# Tuning an antibody Fv against a MazG catalytic domain

The target was the putative catalytic core domain of a MazG-type NTP pyrophosphohydrolase from Clostridia. The site comprised a loop with both hydrophobic and polar side chains, together with the neighbouring helices.

Target sequence: MDKKSQEFKNLIYDLANGSLDLAHFPVAESKYVENEYEEGKLCSNLYSEMRDAYDRICTRLGKSDQEDRDVEIIINNLLDIGKYLSMKMYDYGYLFSTNKI

Starting Fv: VH: EVQLVQSGAEVKKPGESLKISCKGSGYTSTYSFTGWVRQMPGKGLEWMGVIDLDLGDTRYSPSFQGQVTISADKSISTAYLQWSSLKASDTAMYYCARQAQPSKSFLNREHKIVWGKGTTVTVSS VL: QSVLTQPPSASGTPGQRVTISCSGSSSNIGSSNVYWYQQLPGTAPKLFIYRNNERPSGVPDRFSGSKSGTSASLAISGLRSEDEADYYCAALDKSQQKPVFGTGTKVTVL

Computed backbone of the complex, before any changes:
Amino acid sequence: MDKKSQEFKNLIYDLANGSLDLAHFPVAESKYVENEYEEGKLCSNLYSEMRDAYDRICTRLGKSDQEDRDVEIIINNLLDIGKYLSMKMYDYGYLFSTNKI
Amino acid sequence: EVQLVQSGAEVKKPGESLKISCKGSGYTSTYSFTGWVRQMPGKGLEWMGVIDLDLGDTRYSPSFQGQVTISADKSISTAYLQWSSLKASDTAMYYCARQAQPSKSFLNREHKIVWGKGTTVTVSS
Amino acid sequence: QSVLTQPPSASGTPGQRVTISCSGSSSNIGSSNVYWYQQLPGTAPKLFIYRNNERPSGVPDRFSGSKSGTSASLAISGLRSEDEADYYCAALDKSQQKPVFGTGTKVTVL
């Protein structure tokens, strides 16, 4: 398996991000990669705090549907930045672990 | 518009080969997993196996290992379920399922599962 | 082979609450999220509950899920004639590293 491929990196990211439905689509790599959004883990707690804060902002802004385009842009862009940096960190980890630099 | 299009109903005799298909439309990603589920007449749902269309890896339920072949053609977003020699006990409805592409929205961490309408396979002597 | 055990049938009159149990083990329900499917006759399964107690968009709030120990439950409050269907639980079995489905429960509206 090509552990440098974009497909493999996507799989590892999706496992860690809890994006994959392992109850229906099991993969072998789930033995080694934990879902960081499991109950009680840091990412789960931070997500809950973000959700609560978003709800409070929408209430203050009078949003009857509890949605706000600008707050969604802020959150989604931060998540996209995190994903991008995560992929870069994988590449650097591979580089430094396999090369004598 | 995410849909799974399964191949048409099949009527076969024991010993014949068969390959049925599940084609995704509305998917642009090469990262899709496709699962296969059997439902014998009047019975419940049985997980058969899964293929990763991106990596080509397959996993089978022990009950189906060696009984069927799961394969894919990534270039046309299609998964296949194949028998080399059908038995009357293979008479069933066969569903495929895939996970829909993840939402980019922070608010929607729902795992969306899309099911095909099923392919009826009838094997009678 | 491992399956999740459900009662074969359940019934109620319109407006009643019907509860469907799903019994598993520590390797599946005890350690993994539970999903529930509705299957109307002649149709593909439709996801009604994911992650133990969450509803997908479009599923009425009279459907609710819960999980305790190695058992899960689907409740239908305000039973309606359109709820007459087969219901299946599902979970990942971590010891077998594969999904397992429940045996199915036929809900009849009297």

All structures and binding changes described here were computed predictions, not measurements. Residues are numbered sequentially along each chain, without an antibody numbering scheme. Binder residues are marked VH or VL, and each trial was compared with the parent sequence, the best design up to that point.

Initially, both chains gathered around the target loop from Gly18 to Val27, while CDR-H3 also reached the helical surface bearing target Tyr47, Tyr54 and Ile75.

## Trial 1: VH p.Gln99Pro

With p.Gln99Pro in CDR-H3, the modelled interface deteriorated. VH Gln99 had hydrogen-bonded to the backbone of target Ser19 and Asp21 and lain against Leu20, Asp21 and Phe25. Proline kept only the Phe25 contact. Its ring cannot donate hydrogen bonds, which probably left this stretch of target loop less well anchored.

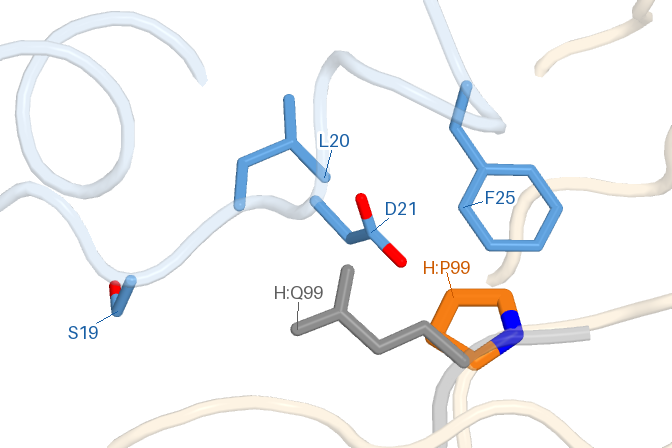
VH p.Gln99Pro beside target Ser19, Leu20, Asp21 and Phe25, with the old side chain gray, the new one orange and the target blue. In every panel, a dashed line is a polar contact in that particular model; only those that persist from model to model count as bonds in the text.

## Trial 2: VH p.Lys104Glu and VL p.Pro99Gly

Combining p.Lys104Glu in CDR-H3 with p.Pro99Gly in CDR-L3 made the modelled interface deteriorate. VH Lys104 had only grazed target Asn76, whereas VL Pro99 had rested on Ala23, His24 and Pro26. The variant could not be placed reliably, so its contacts were unknown. The charge reversal, the loss of the rigid ring, or both could have been responsible.

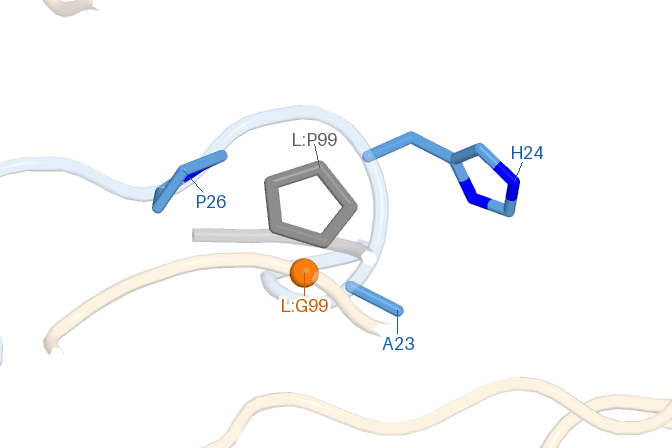
VL p.Pro99Gly with target Ala23, His24 and Pro26.

## Trial 3: VH p.Tyr31Trp

The replacement p.Tyr31Trp was made in CDR-H1, and the modelled interface deteriorated. VH Tyr31 had no consistent target contact in this parent sequence, and the larger tryptophan merely brushed target Asp14. The contacts did not explain the decline.

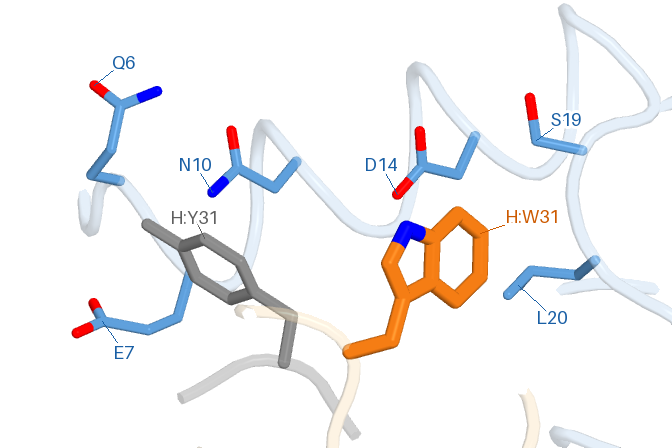
VH p.Tyr31Trp near target Glu7, Asn10, Asp14, Ser19 and Leu20.

## Trial 4: VH p.Tyr31Pro

At the same position, p.Tyr31Pro led the modelled interface to deteriorate. Proline scarcely reached target Asp14, and packing was lost elsewhere: VH Phe106 on target Tyr47, VH Leu107 on Arg51 and VL Leu92 on Ala23. Such scattered losses suggested a shift in how the whole Fv sat.

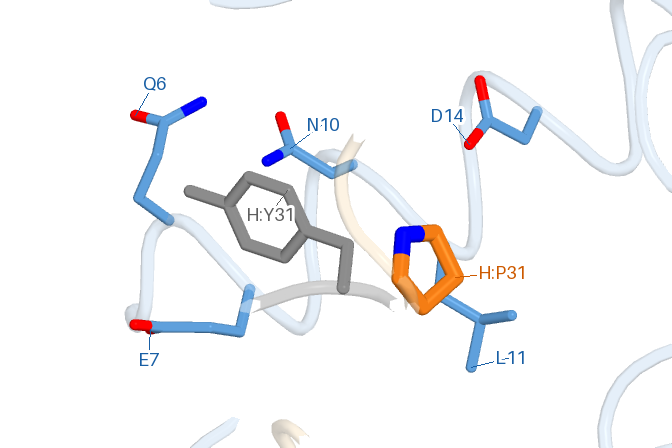
VH p.Tyr31Pro near target Glu7, Asn10, Leu11 and Asp14.

## Trial 5: VL p.Gln97Asn

With p.Gln97Asn in CDR-L3, the modelled interface improved. VL Gln97 had made only glancing contact with target Pro26 and Lys31, but asparagine hydrogen-bonded to the backbone of Val27. Being one methylene shorter probably positioned the amide better, outweighing the loss of VH Val50 packing on target Pro26. This variant became the parent sequence.

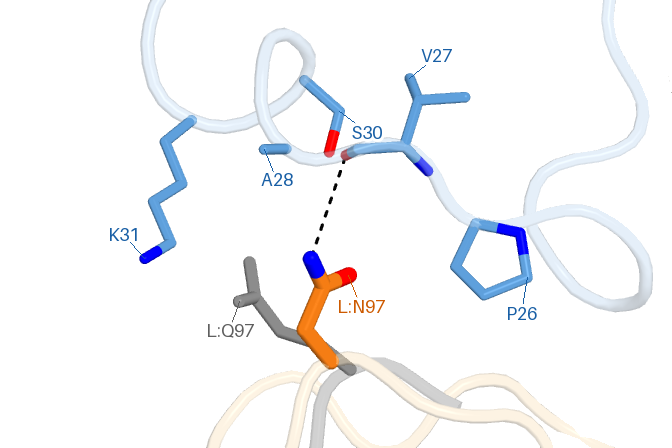
VL p.Gln97Asn beside target Pro26, Val27 and Lys31.

## Trial 6: VH p.Tyr31Thr

The modelled interface deteriorated with p.Tyr31Thr in CDR-H1. In the new parent sequence, VH Tyr31 lay against target Asp14, Ser19 and Leu20. The short threonine held none of these contacts, and VH Phe106 also left target Tyr54. Since tryptophan and proline had fared worse too, tyrosine's particular shape seemed to matter more than bulk alone.

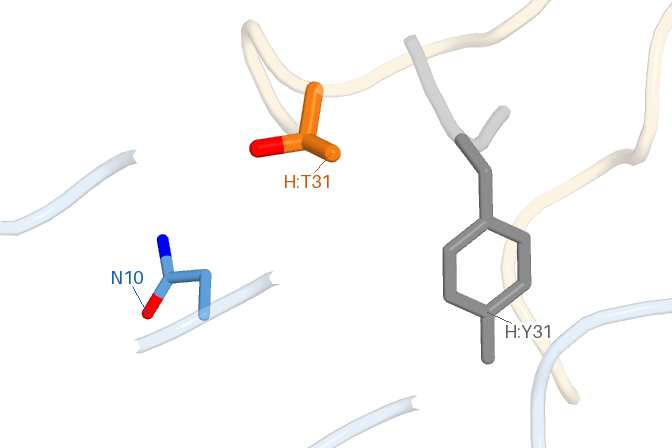
VH p.Tyr31Thr near target Asn10, with the old binder laid onto the new pose.

## Trial 7: VH p.Phe106Tyr

After p.Phe106Tyr in CDR-H3, the modelled interface deteriorated. VH Phe106 had nestled against target Met50, Tyr54, Glu72 and Ile75, with a backbone hydrogen bond to Tyr47. Tyrosine kept that bond, added one to Asn76 and reached Leu79, but lost Met50 and Tyr54. VH Arg59 also gained contact with target Val27. The hydroxyl probably shifted the ring within a largely hydrophobic patch, at a cost these gains did not cover.

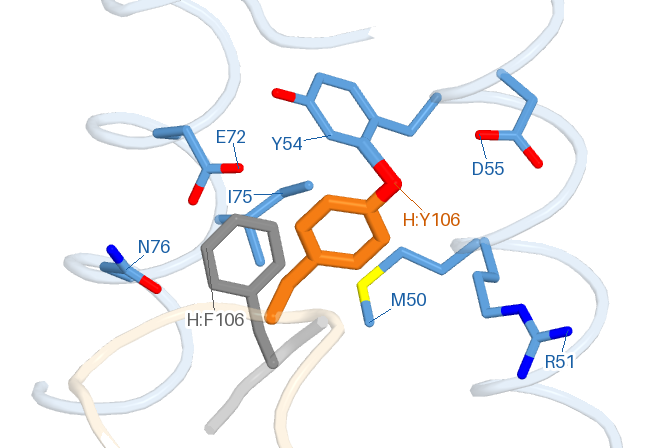
VH p.Phe106Tyr among target Met50, Tyr54, Glu72, Ile75 and Asn76.

## Trial 8: VH p.Asp52Asn and VH p.Gln101Leu

Pairing p.Asp52Asn in CDR-H2 with p.Gln101Leu in CDR-H3 improved the modelled interface. Neither position held a steady target contact before or after. Elsewhere, VH Lys104 gained a salt bridge to target Asp80, the VH Phe106 backbone hydrogen-bonded to Asn76, and VH Ile113 moved from His24 to Asp21. The benefit appeared indirect, perhaps through loop shape or reduced negative charge, and could not be assigned to either replacement. Both were carried forward.

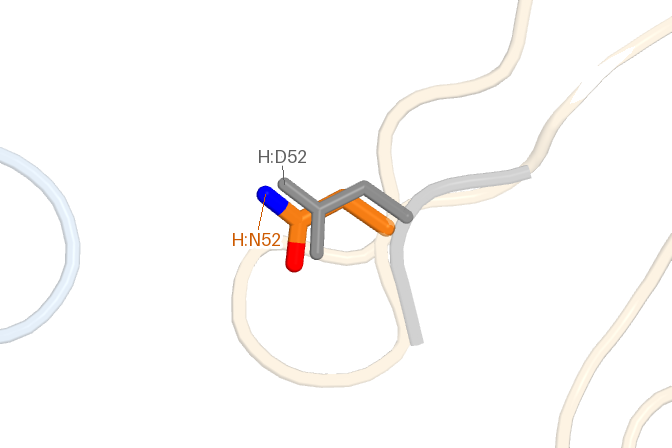
VH p.Asp52Asn, with no target residue close enough to be drawn.

## Trial 9: VH p.Leu55Phe and VH p.Arg109Tyr

When p.Leu55Phe in CDR-H2 accompanied p.Arg109Tyr in CDR-H3, the modelled interface deteriorated sharply. VH Phe55 retained leucine's contact with target Glu7 but not Met1. VH Tyr109 preserved arginine's hydrogen bond to the target Asn17 backbone and its packing on Tyr47, but lost Tyr37. VH Tyr31 also left target Ser19, and gains elsewhere, including a hydrogen bond from VL Tyr35 to target Asp21, did not compensate. Losing arginine's charge and reach may have hurt, but neither replacement was tested alone.

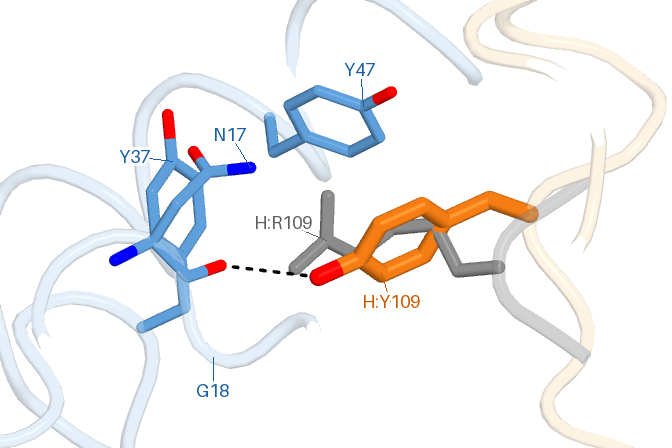
VH p.Arg109Tyr with target Asn17, Gly18, Tyr37 and Tyr47.

## Trial 10: VL p.Asn97Gln and VL p.Pro99Gly

The CDR-L3 replacements p.Asn97Gln and p.Pro99Gly together made the modelled interface deteriorate markedly. VL Gln97 lay against target Lys31 instead of bonding to the Val27 backbone, and VL Gly99 only skimmed Ala23 and Pro26, where proline had packed. VH Tyr31 lost target Ser19, and VH Phe106 lost Glu72. Reversing the replacement from trial 5 probably explained part of the decline, while glycine's share remained unresolved.

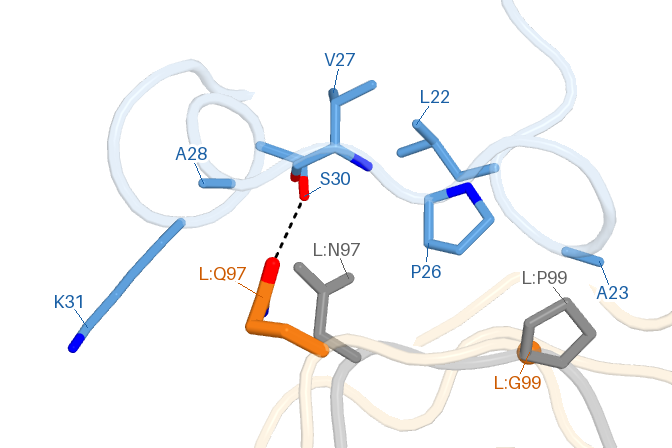
VL p.Asn97Gln and p.Pro99Gly near target Ala23, Pro26, Val27 and Lys31.

## Trial 11: VH p.Phe33Glu and VL p.Ala91Glu

With p.Phe33Glu in CDR-H1 and p.Ala91Glu in CDR-L3, the modelled interface deteriorated severely. VH Phe33 had sat among target Leu11, Leu20, Phe25 and Val27, while VL Ala91 had been at the fringe of Ala23. No dependable binding arrangement emerged. Burying a carboxylate among hydrophobic side chains is costly, a plausible explanation, although the two replacements were not separated.

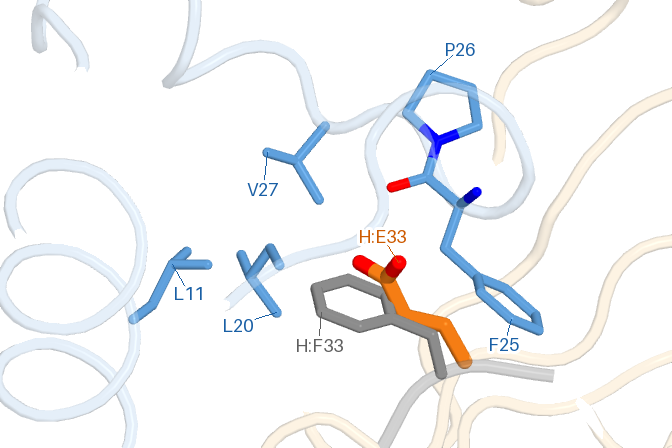
VH p.Phe33Glu with target Leu11, Leu20, Phe25, Pro26 and Val27.

## Trial 12: VH p.Asn108Asp and VL p.Asn33Tyr

Introducing p.Asn108Asp in CDR-H3 and p.Asn33Tyr in CDR-L1 improved the modelled interface. Neither asparagine had a steady target contact; afterwards, VH Asp108 just brushed target Tyr47 and VL Tyr33 still had none. VH Lys104, however, exchanged its salt bridge to target Asp80 for bridges to Glu67 and Glu72. VH Phe106 traded its hydrogen bond to target Asn76 for packing, and VL Tyr35 left Asp21. The pair may have resettled CDR-H3, and both entered the parent sequence.

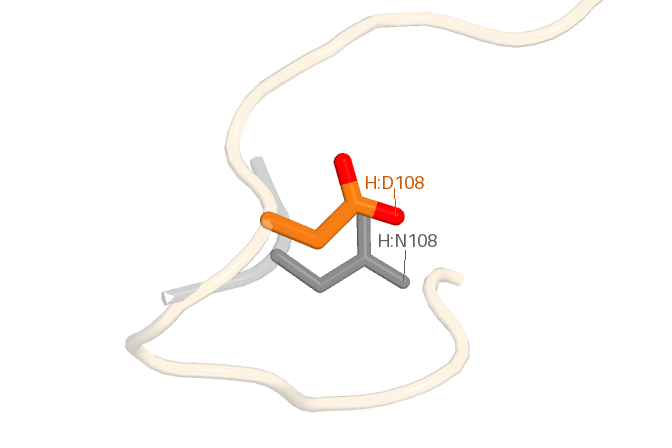
VH p.Asn108Asp, with no target residue near enough to be drawn.

## Trial 13: VH p.Lys104Tyr and VH p.Asp108Pro

The modelled interface deteriorated steeply under p.Lys104Tyr and p.Asp108Pro, both in CDR-H3. VH Lys104 had paired with target Glu67 and Glu72, while VH Asp108 had hardly met Tyr47. The variant's position on the target was uncertain. Tyrosine cannot replace those salt bridges and proline restricts the backbone, so either could have contributed.

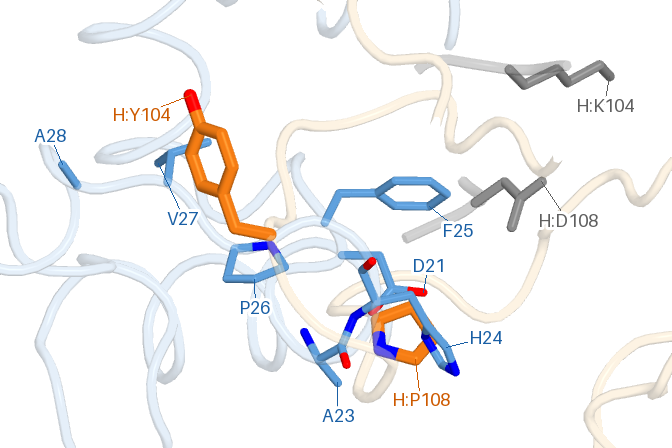
VH p.Lys104Tyr and p.Asp108Pro laid onto the earlier design's pose, with target Asp21, His24, Phe25 and Pro26 among the residues drawn.

## Trial 14: VH p.Gly35Ala

The replacement p.Gly35Ala in CDR-H1 left the modelled interface essentially unchanged. The added methyl group turned a marginal contact with target Phe25 into packing. Meanwhile, VH Lys104 lost its bridge to target Glu72, and VH Phe106 returned from packing to hydrogen bonding with Asn76. These changes may have cancelled out, and the parent sequence was retained.

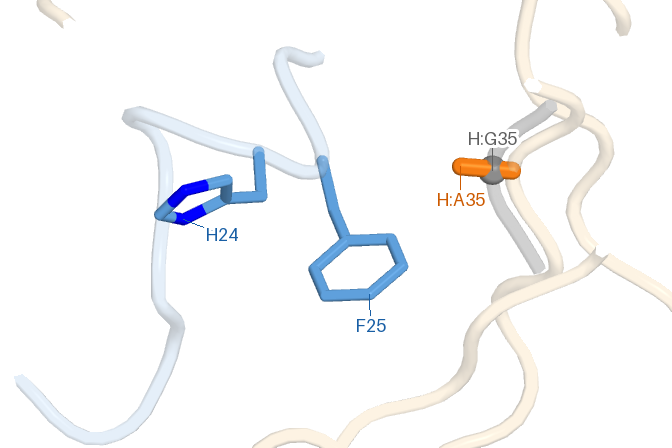
VH p.Gly35Ala beside target His24 and Phe25.

## Trial 15: VL p.Tyr35Leu

With p.Tyr35Leu in CDR-L1, the modelled interface stayed about level. VL Tyr35 had rested on target Ala23 and His24, which leucine only grazed, and VL Leu92 lost Ala23. This packing apparently contributed little, and the parent sequence was kept.

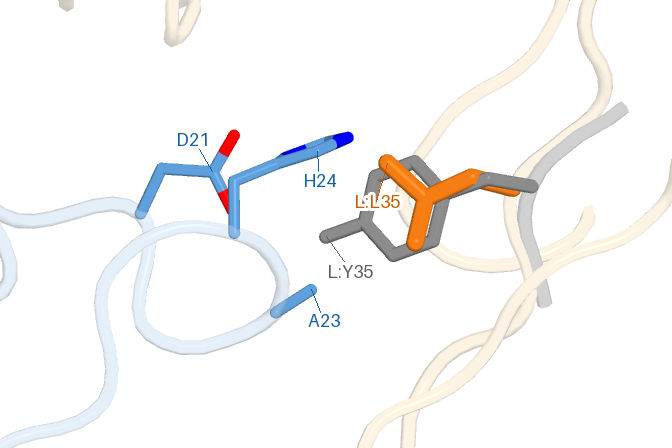
VL p.Tyr35Leu near target Asp21, Ala23 and His24.

## The final design

The best design came from trial 12 and carried VH p.Asp52Asn, p.Gln101Leu and p.Asn108Asp, with VL p.Asn33Tyr and p.Gln97Asn. Its modelled interface improved greatly over the start, although the prediction was only moderately confident.

Final Fv: VH: EVQLVQSGAEVKKPGESLKISCKGSGYTSTYSFTGWVRQMPGKGLEWMGVINLDLGDTRYSPSFQGQVTISADKSISTAYLQWSSLKASDTAMYYCARQALPSKSFLDREHKIVWGKGTTVTVSS VL: QSVLTQPPSASGTPGQRVTISCSGSSSNIGSSYVYWYQQLPGTAPKLFIYRNNERPSGVPDRFSGSKSGTSASLAISGLRSEDEADYYCAALDKSQNKPVFGTGTKVTVL

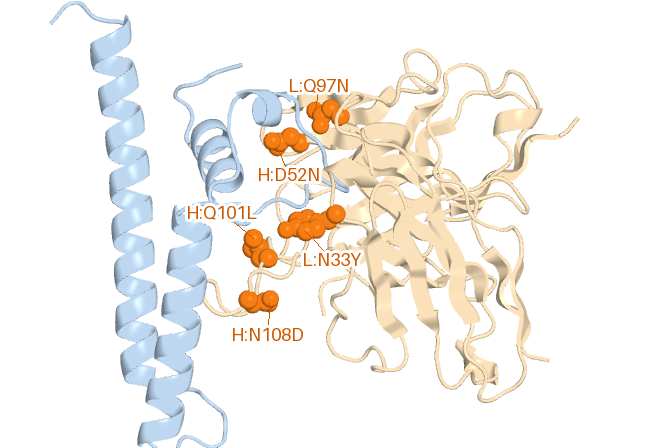
The final complex, with the target pale blue, the binder pale orange and the side chains that differ from the start as orange spheres.

## What the predictions favored

The predictions favored gripping the target loop through its backbone, with a glutamine at VH 99 for Ser19 and Asp21 and the shorter asparagine at VL 97 for Val27. Around these anchors, the best design kept VH Tyr31 on target Asp14, Ser19 and Leu20, and VH Phe33 in the hydrophobic cluster around Phe25. On the helical surface, phenylalanine was preferred to tyrosine at VH 106.

Paired replacements gave less direct support for keeping VL Pro99 against the loop, VH Leu55 by target Glu7, VH Arg109 by Tyr37 and Tyr47, and a positive charge at VH 104 facing Glu67 and Glu72. Alanine at VH 35 and leucine at VL 35 were tolerated, and positions with little direct contact were worth varying. The predictions argued against proline at VH 31 or VH 99, against tryptophan or threonine at VH 31 and, more tentatively, against acidic side chains facing the loop's hydrophobic residues.